# Designing a minibinder for a bacterial N-acetyltransferase

The target is an N-acetyltransferase from the Terrabacteria group, or possibly one domain of it.

Target sequence: MIPSWLQKFADNNGFEAAIIKDGNIFGMIGLHYIDWWNKTTEIGYWLSEEQQGNGIMTRTVNSLIQHCFNELDLNRIIIRAASENTQSCAIPARLGFIEEGILREAQFLHGKYHDLVHYSKLRGDQK

The site is an exposed strand edge and the helices beside it. The starting binder, 86 residues long, pairs its fourth strand with that edge and sets a helix on either side.

Starting binder: EILLGRMVYEDGTLTVTLYDSDGNELGERVYEDQELSRKERYKVAVEALNEMADELGLSKDQILLLSNASEEFIKKFAKFVKDIEN

This is the structural model for those sequences.
Amino acid sequence: MIPSWLQKFADNNGFEAAIIKDGNIFGMIGLHYIDWWNKTTEIGYWLSEEQQGNGIMTRTVNSLIQHCFNELDLNRIIIRAASENTQSCAIPARLGFIEEGILREAQFLHGKYHDLVHYSKLRGDQK
Amino acid sequence: EILLGRMVYEDGTLTVTLYDSDGNELGERVYEDQELSRKERYKVAVEALNEMADELGLSKDQILLLSNASEEFIKKFAKFVKDIEN
Repeated sequence: MIPSWLQKFADNNGFEAAIIKDGNIFGMIGLHYIDWWNKTTEIGYWLSEEQQGNGIMTRTVNSLIQHCFNELDLNRIIIRAASENTQSCAIPARLGFIEEGILREAQFLHGKYHDLVHYSKLRGDQK
Repeated sequence: EILLGRMVYEDGTLTVTLYDSDGNELGERVYEDQELSRKERYKVAVEALNEMADELGLSKDQILLLSNASEEFIKKFAKFVKDIEN
């Protein structure tokens, strides 16, 4: 059995971070997985309803994108968001992701199926 | 200034650690013999981080709390945090 500290280092397949603002959870952001073979990751995030279009989550996502391309040497970043969640969908649109399609009823959440919009950004899309 | 938090839940023990933006440890709380759901872990960790920041006279404007991250990852993540501040 591999020791847990070695497994965490070797299985650096993602992370999860809560954004705490003024003592309260504002949102969550992280990498769902890191596919080191295909140099691909998926950014996941959740926004509290108090979140405005003030740019804090957008800046956080953008910084994570730059970390993924520049420090982790990844090539492709995926974001998927429920089609009805306009706040979540606005972030990849704002950051120049390309909408690749709609995954019909791809997420079951709170007793309902939701369509997910599939966005991607490639390392070569940066300027 | 953005502070960093780290929580580790292992064998019924929740450990919550506060770091400055450079990844230097500022304080720690340990909660033994816990049976905590994921939601409960976040609640306890947020309260612990808030208490530690208050005790040290630090701003709670923004803390990024990482779950099950190694201390080595905290150092790498500190670079990411500094980029957010720009």

All structures here are computed, and the effect of each substitution is inferred from a model's assessment of the interface, with nothing measured. Each trial modifies the binder in the best design so far and is compared with that design.

## Helix 1 and the strand beside it

Trial 1 combines Y42F and V46L in helix 1 with F73L in helix 2. Y42 hydrogen-bonds to target E16 and packs on A18, I25 and M28, while V46 rests on target I20 and I25, and F73 on target F15. Predicted binding is weaker. F42 lacks the hydroxyl for E16, and both helix 1 positions lose target I25, a likelier cause than L73, which still reaches F15.

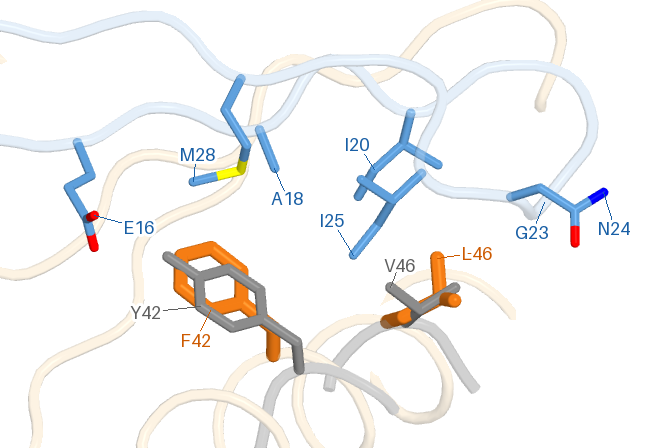
Y42F and V46L near target E16, I20 and I25, with old side chains gray, new ones orange and target residues blue. Dashes in these pictures mark polar contacts in a single prediction; a bond that most other predictions lack is treated as absent in the text.

Trial 2 makes Y42Q along with I63K and L64Y in the strand. Besides the Y42 contacts, this involves I63, which pairs with and packs on target I20, and L64, which lies on target I19. The predicted effect is strongly negative. No reliable pose emerges, so I can only suspect that polar side chains at 42 and 63 suit this hydrophobic surface poorly.

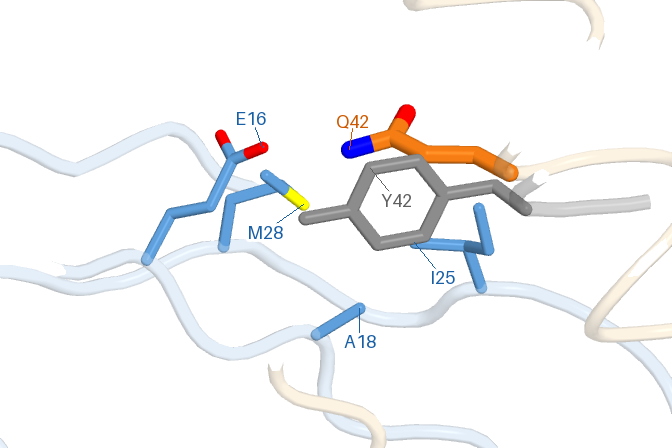
Y42Q with target E16, A18, I25 and M28.

In trial 3, the substitutions are E10L, R38M and L64V. E10 only grazes target S4, R38 forms a salt bridge with target E16, and L64 covers target I19. Predicted binding weakens. L10 remains peripheral, M38 makes no lasting contact, and V64 merely brushes target A17 and A18. Either the lost charge pair or the shorter strand side chain could be responsible.

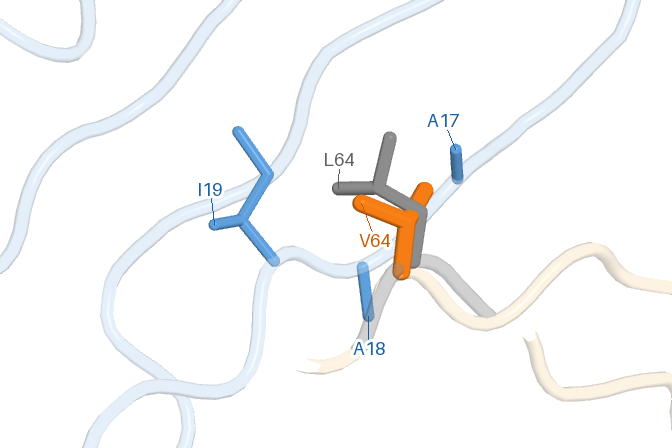
L64V beside target A17, A18 and I19.

## Helix 2 and the entry to the strand

Trial 4 changes helix 2 with K79L, F80V and I84F. K79 forms a salt bridge with target E71, F80 packs on target S63 and L64, and I84 sits on target T60. The predicted effect is negative. The salt bridge goes, and V80 touches target S63 and H67 but misses L64. F84 adds target R59, apparently too little compensation.

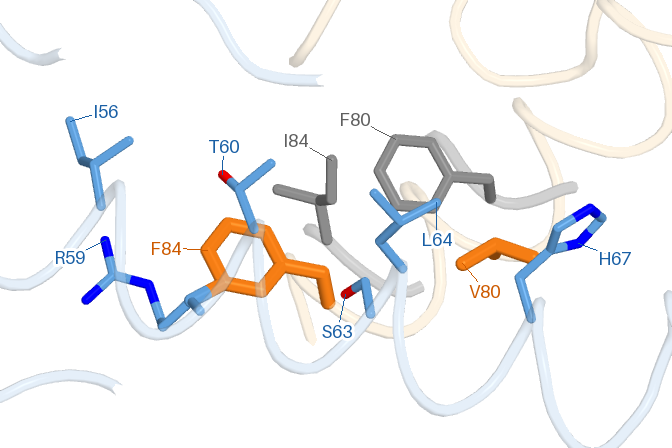
I84F and F80V against target R59, T60, S63, L64 and H67.

Trial 5 brings E10D, K60R and I63V. E10 is at the fringe, while K60 and I63 make backbone hydrogen bonds with target D22 and I20, respectively. Predicted binding is about the same. Both bonds survive and V63 still packs on I20, as one might expect when conservative changes leave the main chain to do the work. Nothing from these trials is carried forward.

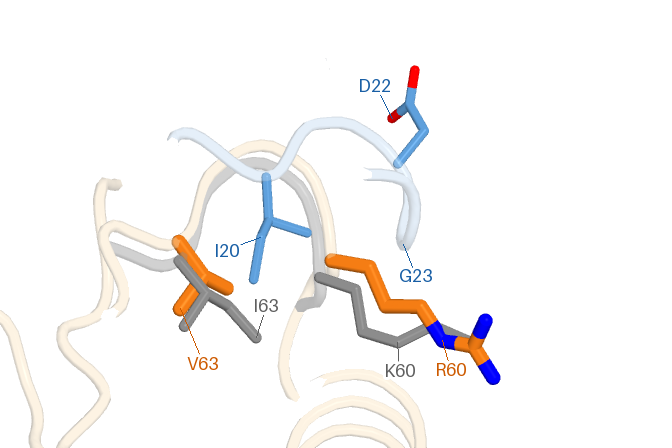
I63V and K60R with target I20, D22 and G23.

Trial 6 pairs Q62Y in the strand with D83N in helix 2. Q62 lightly touches target I19, I20, K21 and I56, and D83 skims target S63. Predicted binding is stronger, and both substitutions are kept. Y62 packs on I19, K21 and I56, while N83 remains marginal. The ring's broad surface probably explains the gain, which comes despite lost backbone bonds to target D22, though it is not tested alone.

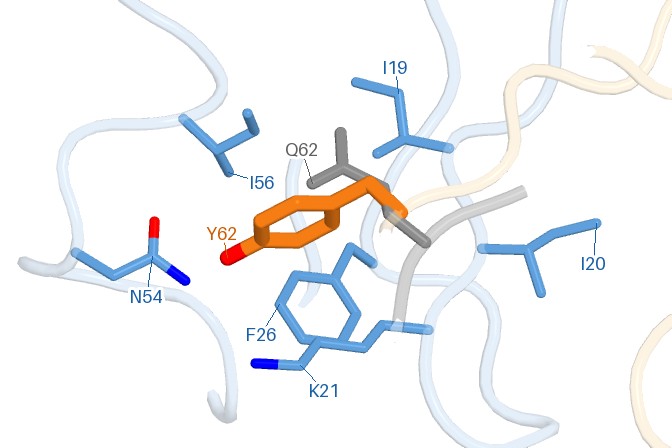
Q62Y among target I19, K21, F26 and I56.

## The strand's flanking loops and the surrounding helices

Trial 7 introduces E10K, D61N and A69M. Neither E10 nor A69, in the loop after the strand, has a steady contact, and D61 just brushes target I20 and K21. The predicted effect is positive, so all three join the best design so far. M69 packs on target D11 and F15, and its neighbours N68 and S70 gain hydrogen bonds to target Q7 and D11. Methionine may anchor this loop, although removing negative charge near an acidic site could also help.

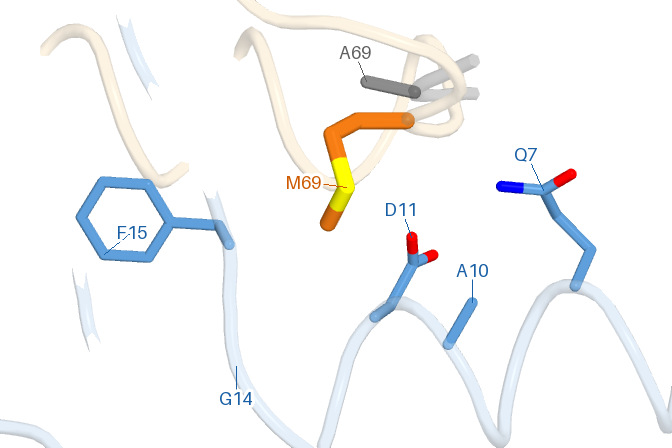
A69M near target Q7, D11 and F15.

For trial 8, the strand receives N61Q, Y62R and L64V. N61 is barely in contact, Y62 packs on target I19, K21, F26 and I56, and L64 rests on target I19. Predicted binding is much weaker. Q61 gains a backbone bond to target D22, but R62 and V64 hardly touch the target. Uncovering I19 from both positions at once is a plausible cause.

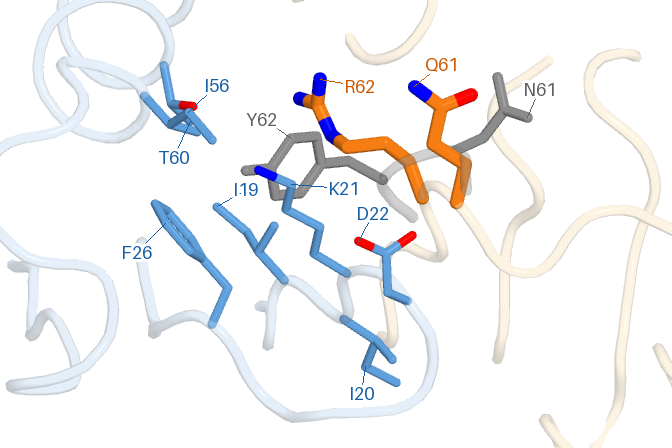
Y62R and N61Q with target I19, K21, D22, F26 and I56.

Trial 9 tests M69S and F80A. M69 lies on target D11 and F15, and F80 on target S63, L64 and H67. The result is weaker predicted binding. S69 has no persistent contact and A80 only grazes S63, so the loss of packing at two separate patches likely accounts for it.

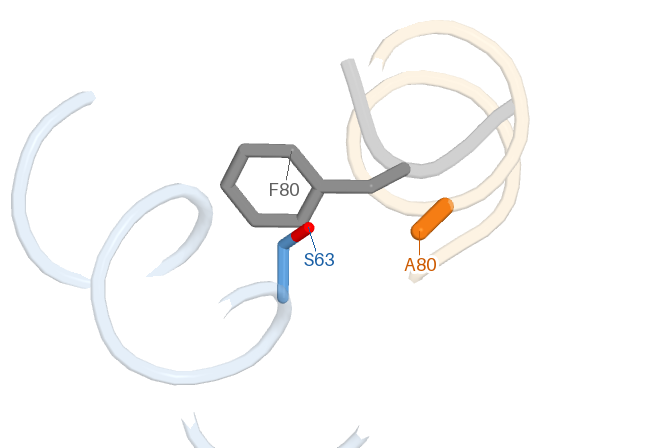
F80A beside target S63, with the old binder superposed on the new pose.

Trial 10 makes R38K and Y62Q, at the salt bridge to target E16 and the ring over target I19, K21, F26 and I56. The predicted effect is negative. K38 preserves the salt bridge, whereas Q62 makes only glancing contacts, which points to the ring as the more important loss in this pose.

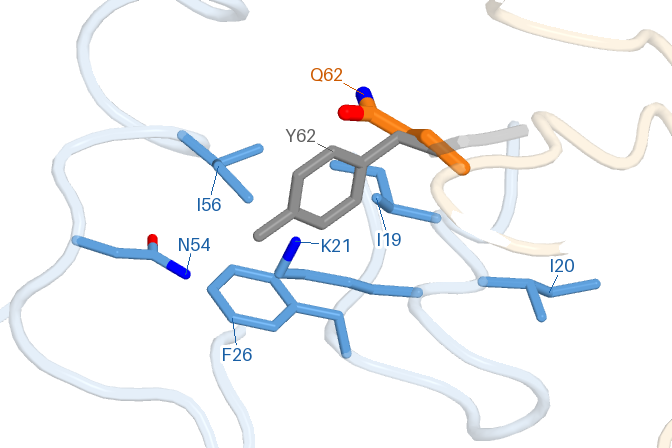
Y62Q with target I19, K21, F26 and I56.

In trial 11, S59L alters a loop residue that skims target K21 and D22, and F80W alters the ring on target S63, L64 and H67. Predicted binding comes out weaker. L59 adds nothing evident, and W80 packs on target H67 and E71 while leaving S63 and L64. Contacts of binder residues 68 to 70 also fade. With valine, alanine and tryptophan all appearing in weaker designs, phenylalanine seems the best fit tried, though none is tested alone.

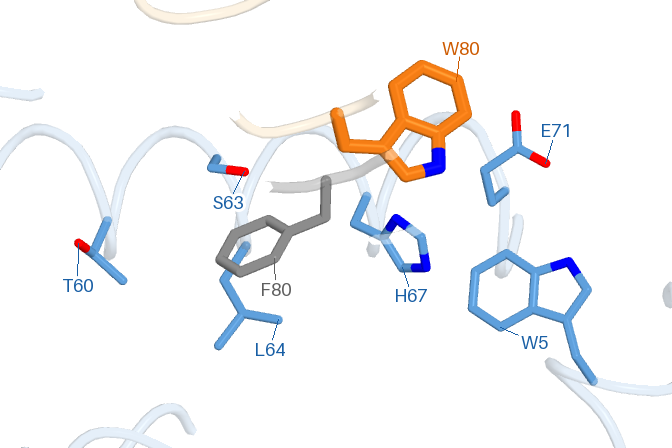
F80W against target S63, L64, H67 and E71.

## Along the paired strands

Trial 12 is the single substitution L66N, at a strand position that packs on target F15 and A17. Predicted binding is stronger, and N66 is kept. It hydrogen-bonds to target E16 through both backbone and side chain, and binder Y42 regains its bond to E16.

The pairing also slips by one residue. Target I20, A18 and E16, which initially pair with binder positions 63, 65 and 67, now pair with 62, 64 and 66. Y62 leaves target I19 and K21, I63 takes over I19, and L65 lies on target F15. Asparagine probably favors this register by placing a polar side chain beside E16.

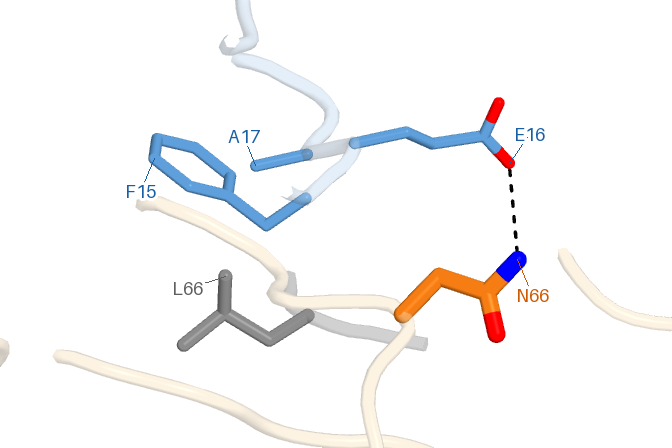
L66N with target F15, E16 and A17.

Trial 13 combines L65A and S70K. L65 packs on target F15, while S70 packs on target Q7 and hydrogen-bonds to D11. The predicted effect is large and negative. A65 no longer reaches F15, and K70 has no steady contact. Alanine is presumably too short and lysine too long for the snug fit serine makes, but their shares cannot be separated.

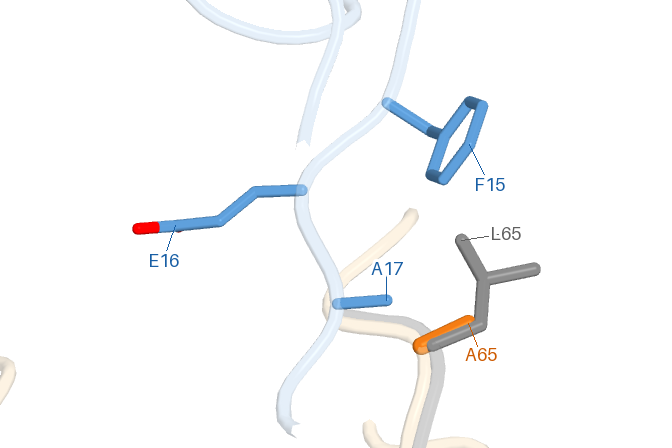
L65A near target F15, E16 and A17.

Trial 14 takes Y62Q together with F73A. Y62 now pairs with and packs on target I20, and F73 touches target D11. Predicted binding is essentially unchanged. Q62 keeps the backbone bond, binder L64 picks up the packing on I20, and A73 loses contact. Y62Q was part of a weaker design in trial 10, so the ring seems to matter less in the new register.

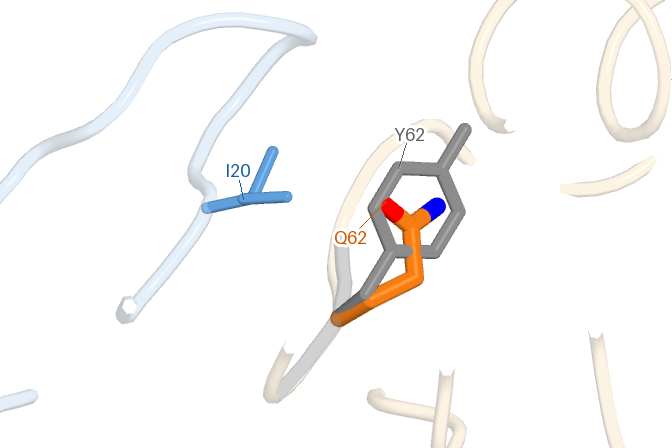
Y62Q beside target I20.

Trial 15 changes helix 2 with F73M, K76R and N83S. F73 packs on target D11, K76 grazes target H67 and E71, and N83 grazes target S63. The predicted effect is neutral. M73 and R76 touch only lightly, and S83 gains a hydrogen bond to S63 with no net benefit, suggesting that these positions are permissive.

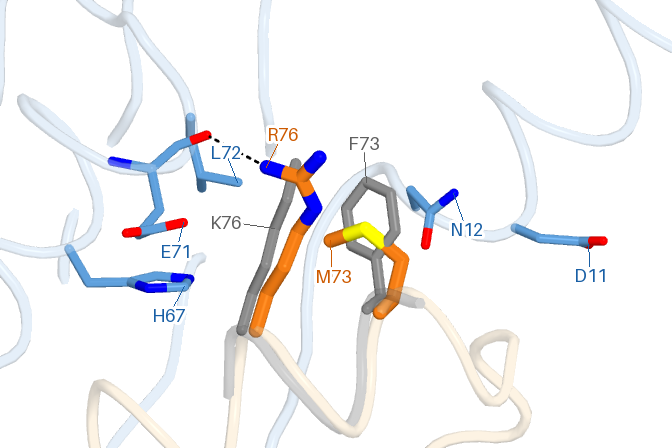
K76R and F73M near target D11, N12, H67, E71 and L72.

Trial 16 involves Y62K, L65F and M69Q. Y62 sits against target I20, and both L65 and M69 against target F15. Predicted binding is weaker. K62 keeps its I20 contacts and F65 packs on target F15 and A17, but Q69 leaves F15, and binder K60 loses its backbone bond to target D22. The contacts do not single out a cause, especially since M69 also leaves F15 in the previous two trials at no net cost.

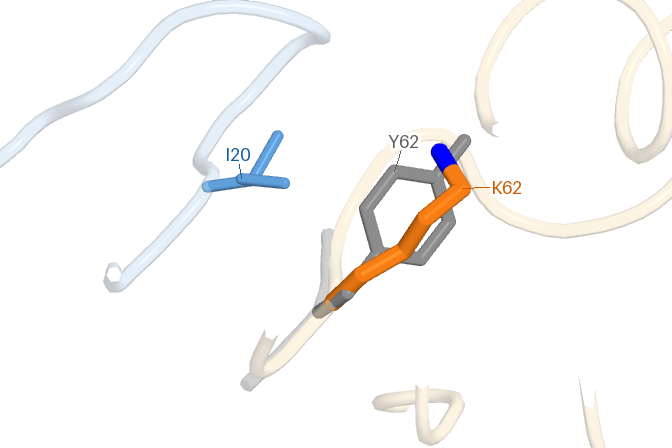
Y62K beside target I20.

Trial 17 is K60Q alone, in the loop that bonds to the backbone of target D22 and G23 and packs on both. Predicted binding stays about level. Q60 keeps the backbone bonds, so the positive charge appears dispensable.

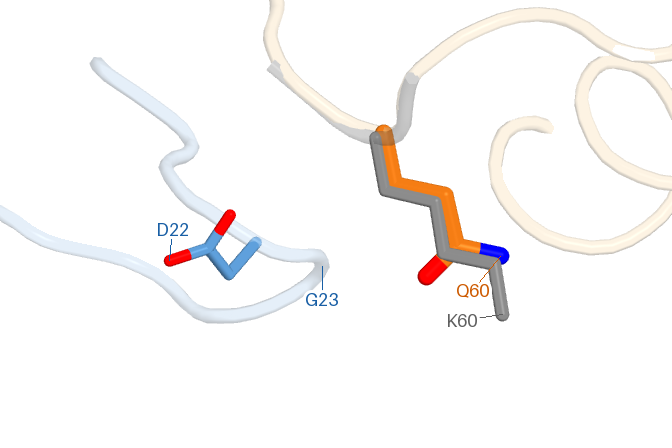
K60Q with target D22 and G23.

## The assembled interface

The best design overall comes from trial 12 and carries E10K, D61N, Q62Y, L66N, A69M and D83N. Its predicted binding is much stronger than that of the starting binder, and its interface is modelled with confidence.

Final binder: EILLGRMVYKDGTLTVTLYDSDGNELGERVYEDQELSRKERYKVAVEALNEMADELGLSKNYILLNSNMSEEFIKKFAKFVKNIEN

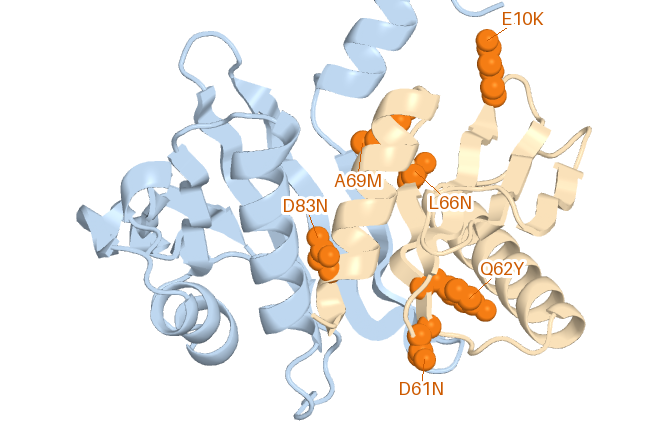
The whole final complex, with the target pale blue, the binder pale orange and side chains that differ from the start as orange spheres.

The predictions favor a binder strand that pairs with target E16, A18 and I20 through positions 66, 64 and 62. Asparagine at 66 has the clearest support, being the only gain from a lone substitution. Hydrophobic side chains at 63 and 65 cover target I19 and F15, and the following loop appears to want methionine at 69 and a small hydrogen-bonding serine at 70 for target D11.

On one flank, the favored designs keep R38 and Y42 at target E16 and V46 on target I20 and I25. On the other, they keep F80 against target S63, L64 and H67, K79 opposite target E71, and I84 on target T60. Binder positions 60, 73, 76 and 83 look tolerant, as does glutamine at 62 once the register has shifted.

Though the evidence comes from combined substitutions, the predictions argue against shortening binder L64 or L65, resizing F80, placing lysine at 70, or removing the salt bridges.